# Mutating a nanobody against an HxlR family regulator

The target is an HxlR family transcriptional regulator from Bacilli: MARHLYDQIDVSTDTIEKICPLTLAQDVIAGRWKIIILSHLHEHGVIRFNELLRMVPGVSKGILTRQLRELEEDGLVHREVYKVVPPKVEYSLTGQGKQFQPVLEAMHVWGKMILQDKQTLV

Starting nanobody, numbered sequentially: QVQLVESGGGLVQAGDSLRLSCAASGRTSSILVMGWFRQAPGKERERVASITWREGSADYADSVKGRFTISRDNAKRTLYLQMNTLKPEDTAVYYCAALMVSNKTYWGQGTQVTVSS

Structure prediction before any mutation:
Amino acid sequence: MARHLYDQIDVSTDTIEKICPLTLAQDVIAGRWKIIILSHLHEHGVIRFNELLRMVPGVSKGILTRQLRELEEDGLVHREVYKVVPPKVEYSLTGQGKQFQPVLEAMHVWGKMILQDKQTLV
Amino acid sequence: QVQLVESGGGLVQAGDSLRLSCAASGRTSSILVMGWFRQAPGKERERVASITWREGSADYADSVKGRFTISRDNAKRTLYLQMNTLKPEDTAVYYCAALMVSNKTYWGQGTQVTVSS
Repeated sequence: MARHLYDQIDVSTDTIEKICPLTLAQDVIAGRWKIIILSHLHEHGVIRFNELLRMVPGVSKGILTRQLRELEEDGLVHREVYKVVPPKVEYSLTGQGKQFQPVLEAMHVWGKMILQDKQTLV
Repeated sequence: QVQLVESGGGLVQAGDSLRLSCAASGRTSSILVMGWFRQAPGKERERVASITWREGSADYADSVKGRFTISRDNAKRTLYLQMNTLKPEDTAVYYCAALMVSNKTYWGQGTQVTVSS
């Protein structure tokens, strides 16, 4: 089997090295709920849409749908559709999505520091 | 998913200039790099120029350095290629391409550029 080479852009190493990693990361996680969605998927593995909706207080169905779609398009989340009646849709992390775990841990630590600073500044 | 549509190709004489445009639609926020590629009859597709979508950092094939300028306008979601001092060997179908965060690549349909002696 030969892969269709026209599906891959041939980009020089110099071009890739000029991409700002922090700006890239910021754009990938841009969305009010994306970090929390990823956090729940890291903790629970496989989650159905309505479970996620309950787990993320304040998110609307439309916003959750859109942000899950963006995570899927960016390669962080896998969406599995089961052809049953009624249809079942499950979400899980891709390998790339699992690589986000250290970032979630760092954000949690920083959030704790913010809370502790409020107490300390008195 | 993005869709790419090239325009601005045509028939010109050696020494002339042309400006190609590529309109991007769909979810352009996940574009990492855009580029122009070309394929002459009987030849393999080759990179002409590429640009990082957010940073605007350009890179060029040696054969076009100093003659071609790639640019983009993120607000208009458009990629450009200004081609100056055109030569017959620049004759090809020119394609716009986008490399996404997911590592997927999307291609336009191509626009013909013909440079006569």

Every structure and outcome here comes from computational prediction, and none has been confirmed by experiment.

## Round 1

What does S50N/L99S do to the starting design?

Result: Predicted binding is about the same, so the start remains the baseline. Binder Asn50 keeps the hydrogen bond to target Thr15, and Ser99 rests against target Ile9 as leucine did.

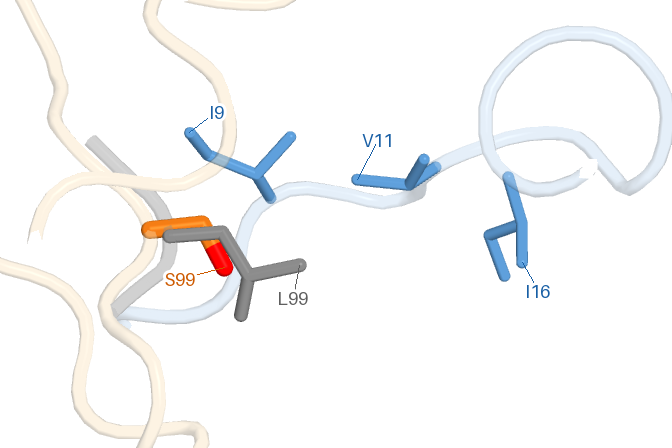
L99S with Ile9, Val11 and Ile16, showing the old side chain in gray, the new in orange and target residues in blue. In every panel, a dashed line is a polar contact in that particular model; a bond that most other predictions lack is treated as absent in the text.

## Round 2

How does V33L/R54Y fare?

Result: It is predicted to bind far more weakly and is dropped. In the baseline, Val33 sits against target Val11 and Thr15, and Arg54 forms a salt bridge with target Asp27. The variant cannot be placed reliably, so crowding at 33 and lost charge at 54 are only possible causes.

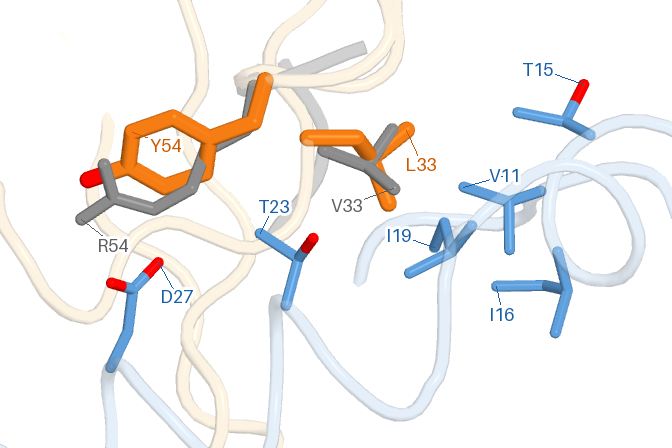
V33L/R54Y with target Val11, Thr15 and Asp27.

## Round 3

What follows from R27Y/V101L?

Result: The pair is predicted to bind more weakly, and the baseline stands. Binder Arg27 pairs with target Glu73 and Asp74, while Val101 contacts target Val28 and Asp74. Tyrosine cannot form those salt bridges and leucine may fit less well, but the new arrangement is uncertain.

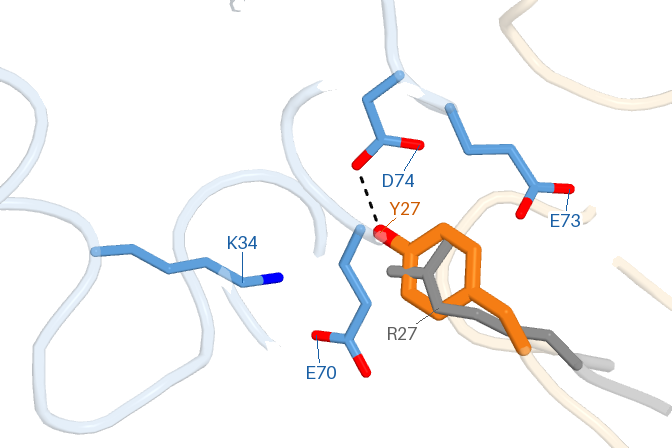
R27Y with target Lys34, Glu70, Glu73 and Asp74.

## Round 4

How does L32R/A58D compare with the baseline?

Result: Predicted to bind more weakly, it is set aside. Binder Leu32 lies against target Leu24, whereas Ala58 only grazes target Lys18. No dependable structure emerges, though a charge plausibly suits the hydrophobic contact at 32 poorly.

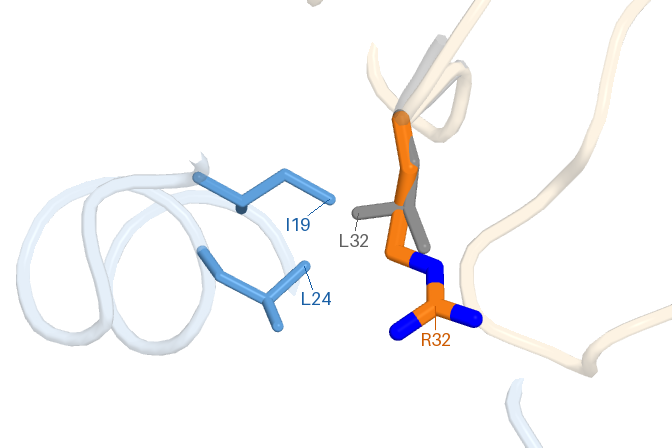
L32R with target Ile19 and Leu24.

## Round 5

What is the effect of R54K?

Result: Predicted binding hardly changes, and arginine stays. Lysine at this CDR2 position gives up packing against target Asp27 but keeps the salt bridge, suggesting that either positive side chain can serve.

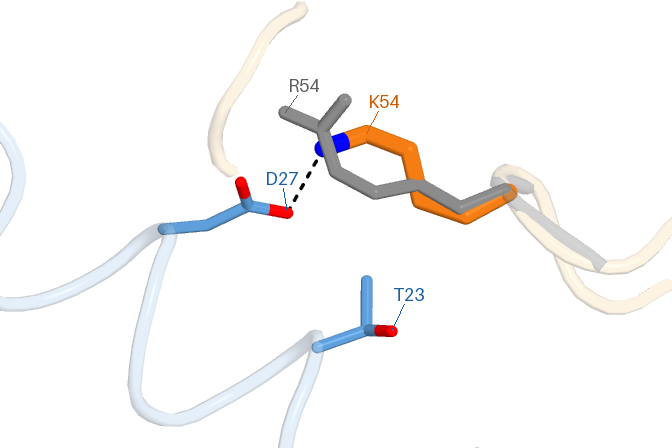
R54K with target Thr23 and Asp27.

## Round 6

What happens with R27E/L99Y?

Result: The variant is predicted to bind far more weakly and is discarded. Its placement is unresolved. Binder Glu27 could repel arginine's former partners, target Glu73 and Asp74, and Tyr99 may be too bulky for leucine's spot beside target Ile9.

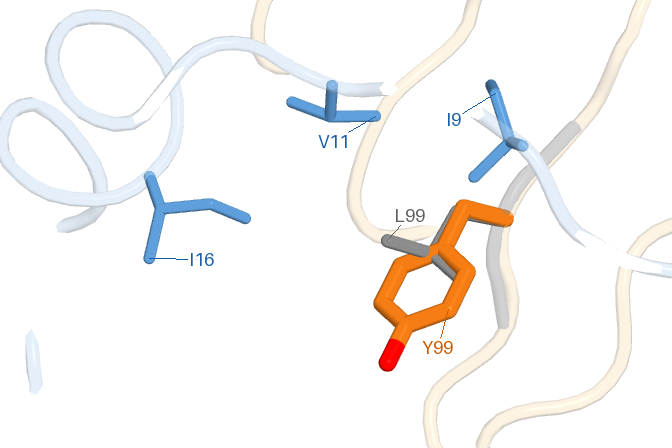
L99Y, laid onto the earlier design's pose, with target Ile9, Val11 and Ile16.

## Round 7

How does the design respond to S30Q/A58E?

Result: It is predicted to bind more weakly, so neither mutation is kept. Binder Ser30 and Ala58 only brush target Asp74 and Lys18, respectively. With no trustworthy model of the variant, these faint contacts leave the loss unexplained.

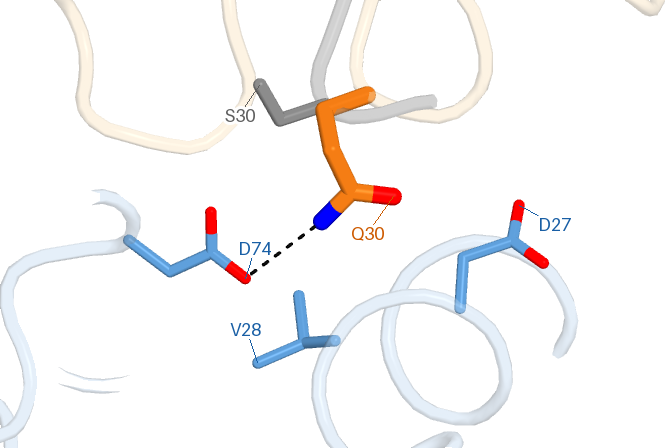
S30Q with target Asp27, Val28 and Asp74.

## Round 8

What does S30T do?

Result: This design is predicted to bind more tightly and becomes the baseline. Where serine scarcely reached target Asp74, Thr30 in CDR1 hydrogen-bonds to it and nestles against target Asp27, Val28 and Asp74. The added methyl group probably fills space while the hydroxyl remains available. Among shifts elsewhere, binder Ser50 loses its hydrogen bond to target Thr15.

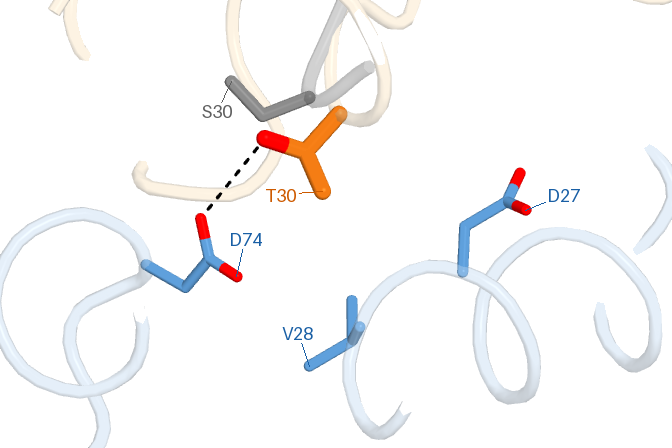
S30T with target Asp27, Val28 and Asp74.

## Round 9

How does S29K fare?

Result: The nanobody is predicted to bind more tightly, and Lys29 is carried forward. The contacts do not explain why, since serine and lysine both merely skim target Asp27. Longer-range attraction to that acidic residue is one possibility.

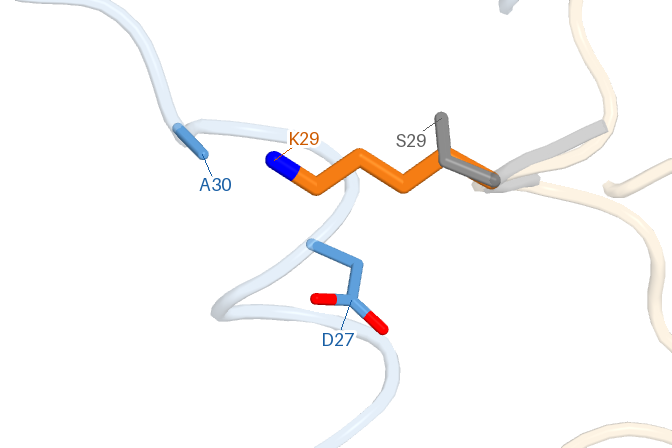
S29K with target Asp27 and Ala30.

## Round 10

What comes of V33N/E55L?

Result: The pair is predicted to bind far more weakly and is rejected. Asn33 puts a polar group where valine met target Val11 and Thr15. Leu55 lacks the carboxylate of Glu55, which hydrogen-bonds to the backbone of target Cys20. Either could hurt, but the variant's geometry is too uncertain to interpret.

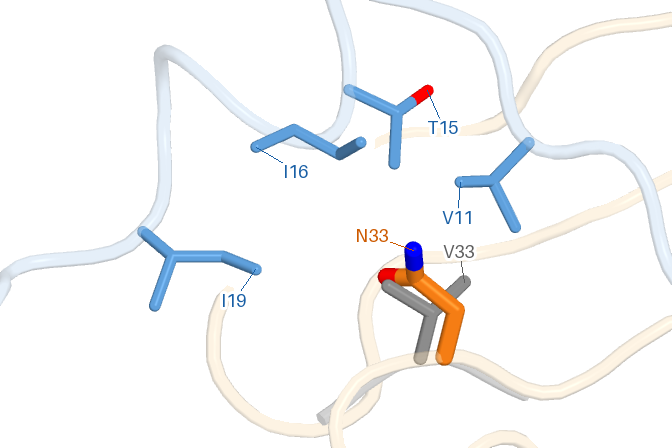
V33N with target Val11, Thr15, Ile16 and Ile19.

## Round 11

How does S50N/R54K compare with the baseline?

Result: The combination is predicted to bind more tightly, and both mutations are kept. Binder Asn50 hydrogen-bonds to target Thr15, which Ser50 now hardly reaches. Lys54 retains the salt bridge to target Asp27 without arginine's contact with target Leu24. Both mutations appeared in neutral rounds, so context may matter: asparagine now restores a bond that was still intact in round 1.

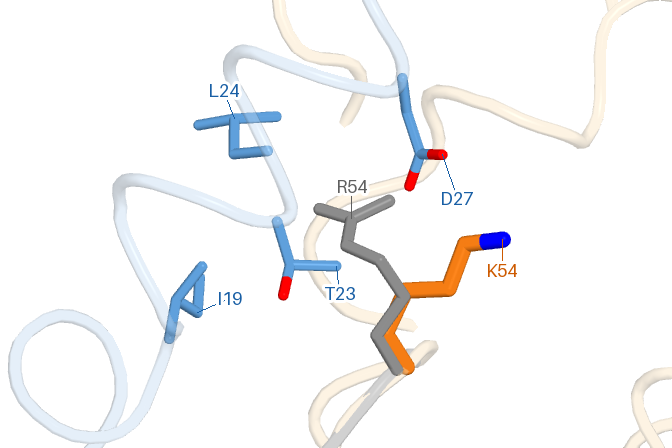
R54K with target Ile19, Thr23, Leu24 and Asp27.

## Round 12

What is the effect of R27Q?

Result: With glutamine the binder is predicted to bind more weakly, so Arg27 stays. Its salt bridges, now to target Glu70 and Asp74, give way to hydrogen bonds with Asp74 and the Glu70 backbone. This acidic patch seems to prefer a positive partner, despite nearby target Lys34.

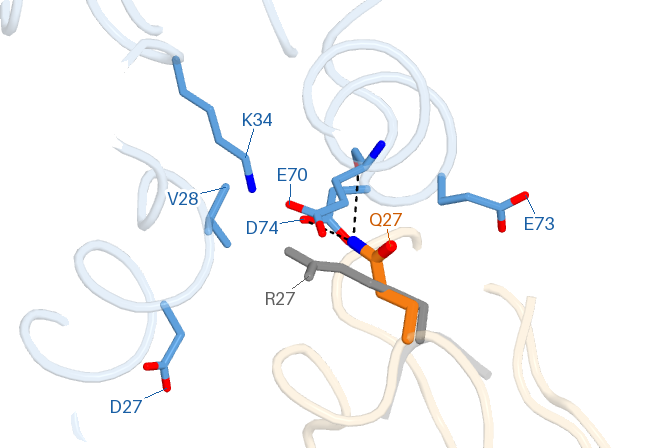
R27Q with target Lys34, Glu70, Glu73 and Asp74.

## Round 13

What happens with L32D?

Result: The design is predicted to bind far more weakly, leaving the baseline in place. Binder Leu32 covers target Ile19 and Leu24. Aspartate yields no reliable pose, probably because burying a charge against these hydrophobic side chains is costly.

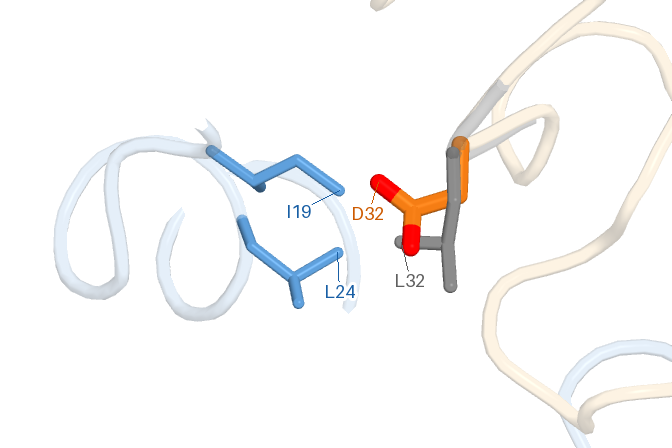
L32D, laid onto the earlier design's pose, with target Ile19 and Leu24.

## Round 14

What follows from E55K?

Result: The variant is predicted to bind more weakly and is not kept. Binder Glu55 leans on target Ile19 and hydrogen-bonds to the Cys20 backbone, whereas lysine only grazes target Lys18. Losing that anchor, perhaps with repulsion between the lysines, may account for the drop.

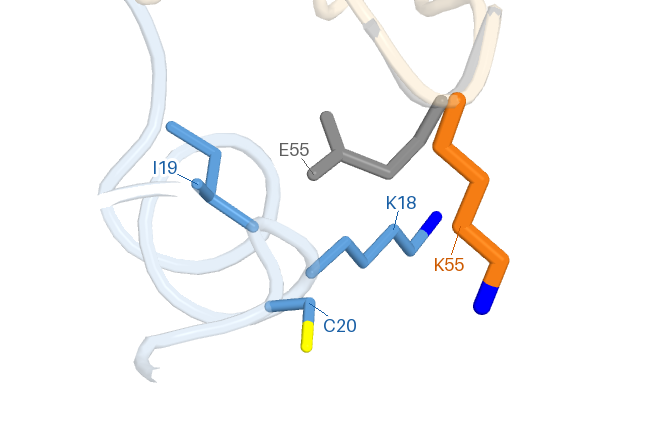
E55K with target Lys18, Ile19 and Cys20.

## Round 15

How does K29R fare?

Result: Predicted binding is essentially unchanged, and Lys29 remains. Lysine by now lies against target Asp27, and arginine adds a salt bridge there and a contact with target Ala30. Extra modelled contacts need not mean a better design.

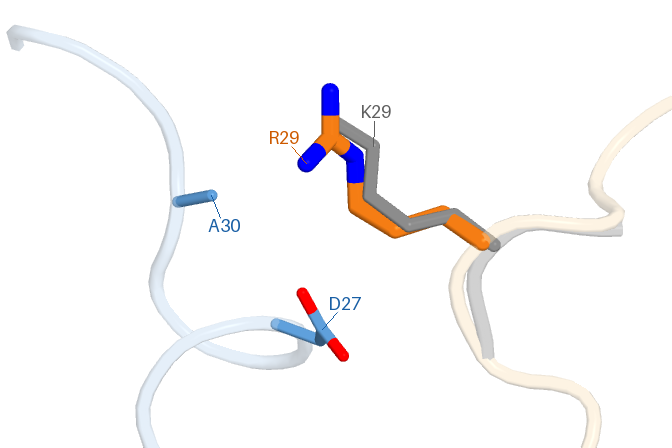
K29R with target Asp27 and Ala30.

## Round 16

What does T105K do?

Result: Lysine is rejected, as the variant is predicted to bind more weakly. Thr105 in CDR3 contacts target Gln8 and Ile9 and hydrogen-bonds to the Ile9 backbone. Lysine makes only glancing contact with target Asp7, suggesting that a long, charged side chain fits poorly.

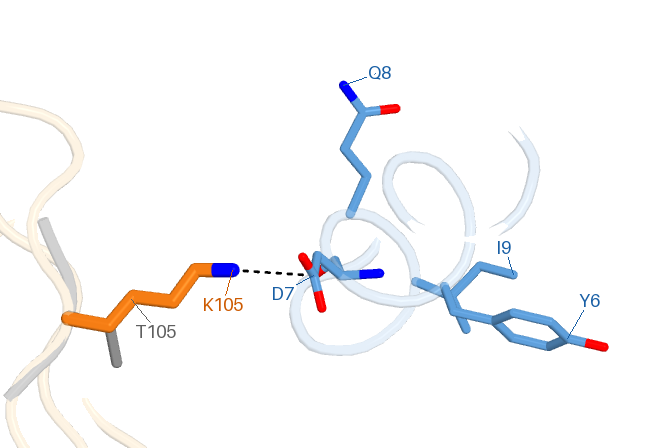
T105K with target Tyr6, Asp7, Gln8 and Ile9.

## Round 17

What comes of L32M/T105V?

Result: The pair is predicted to bind more tightly and is adopted. Binder Met32 covers target Ile19 and Leu24 as leucine did. Val105 gives up threonine's hydrogen bond and sits against target Asp7 and Ile9. Elsewhere, binder Arg47 and Lys54 gain contacts with target Asp10 and Thr23, respectively. Better nonpolar fit is plausible, but neither mutation can be credited alone.

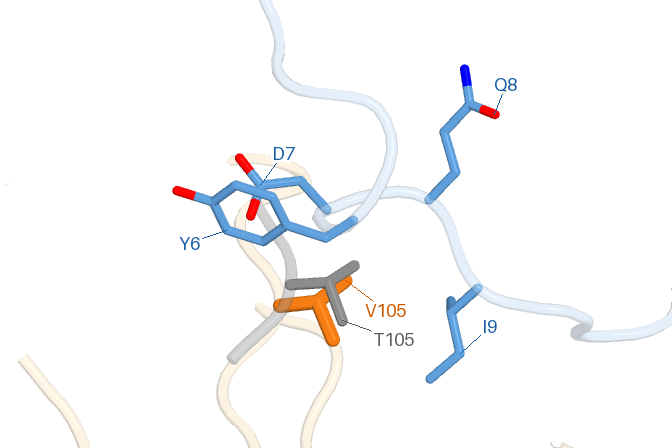
T105V with target Tyr6, Asp7, Gln8 and Ile9.

## What this target wants from a binder

The best design carries S29K/S30T/L32M/S50N/R54K/T105V. It is predicted to bind far more tightly than the start, with a confidently modelled interface.

Final sequence: QVQLVESGGGLVQAGDSLRLSCAASGRTKTIMVMGWFRQAPGKERERVANITWKEGSADYADSVKGRFTISRDNAKRTLYLQMNTLKPEDTAVYYCAALMVSNKVYWGQGTQVTVSS

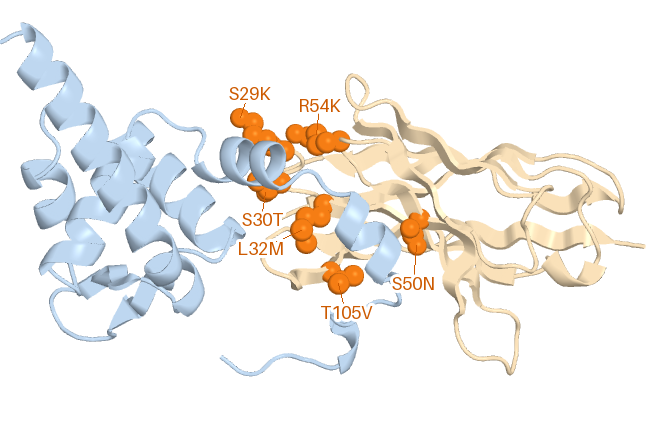
The final complex, with the target pale blue, the binder pale orange and side chains that differ from the start as orange spheres.

The predictions favor positive charge facing the target's acidic residues: Arg27 at target Glu70 and Asp74, and lysine or arginine at binder positions 29 and 54 near target Asp27. They also favor well-placed hydrogen bonds, from binder Thr30 to target Asp74, Asn50 to target Thr15, and Glu55 to the target's Cys20 backbone.

Nonpolar side chains of modest size supply much of the remaining contact: methionine or leucine at 32 over target Ile19 and Leu24, Val33 against target Val11 and Thr15, and Val101 by target Val28. Position 105 appears to suit a compact valine or threonine beside target Ile9.

Single mutations argue against removing the charge at 27, placing aspartate at 32, or putting lysine at 55 or 105. Replacing Val33 or Val101, or introducing Gln30, Tyr54, Tyr99 or an acidic residue at 58, also looks unfavorable, though that evidence comes only from paired mutations.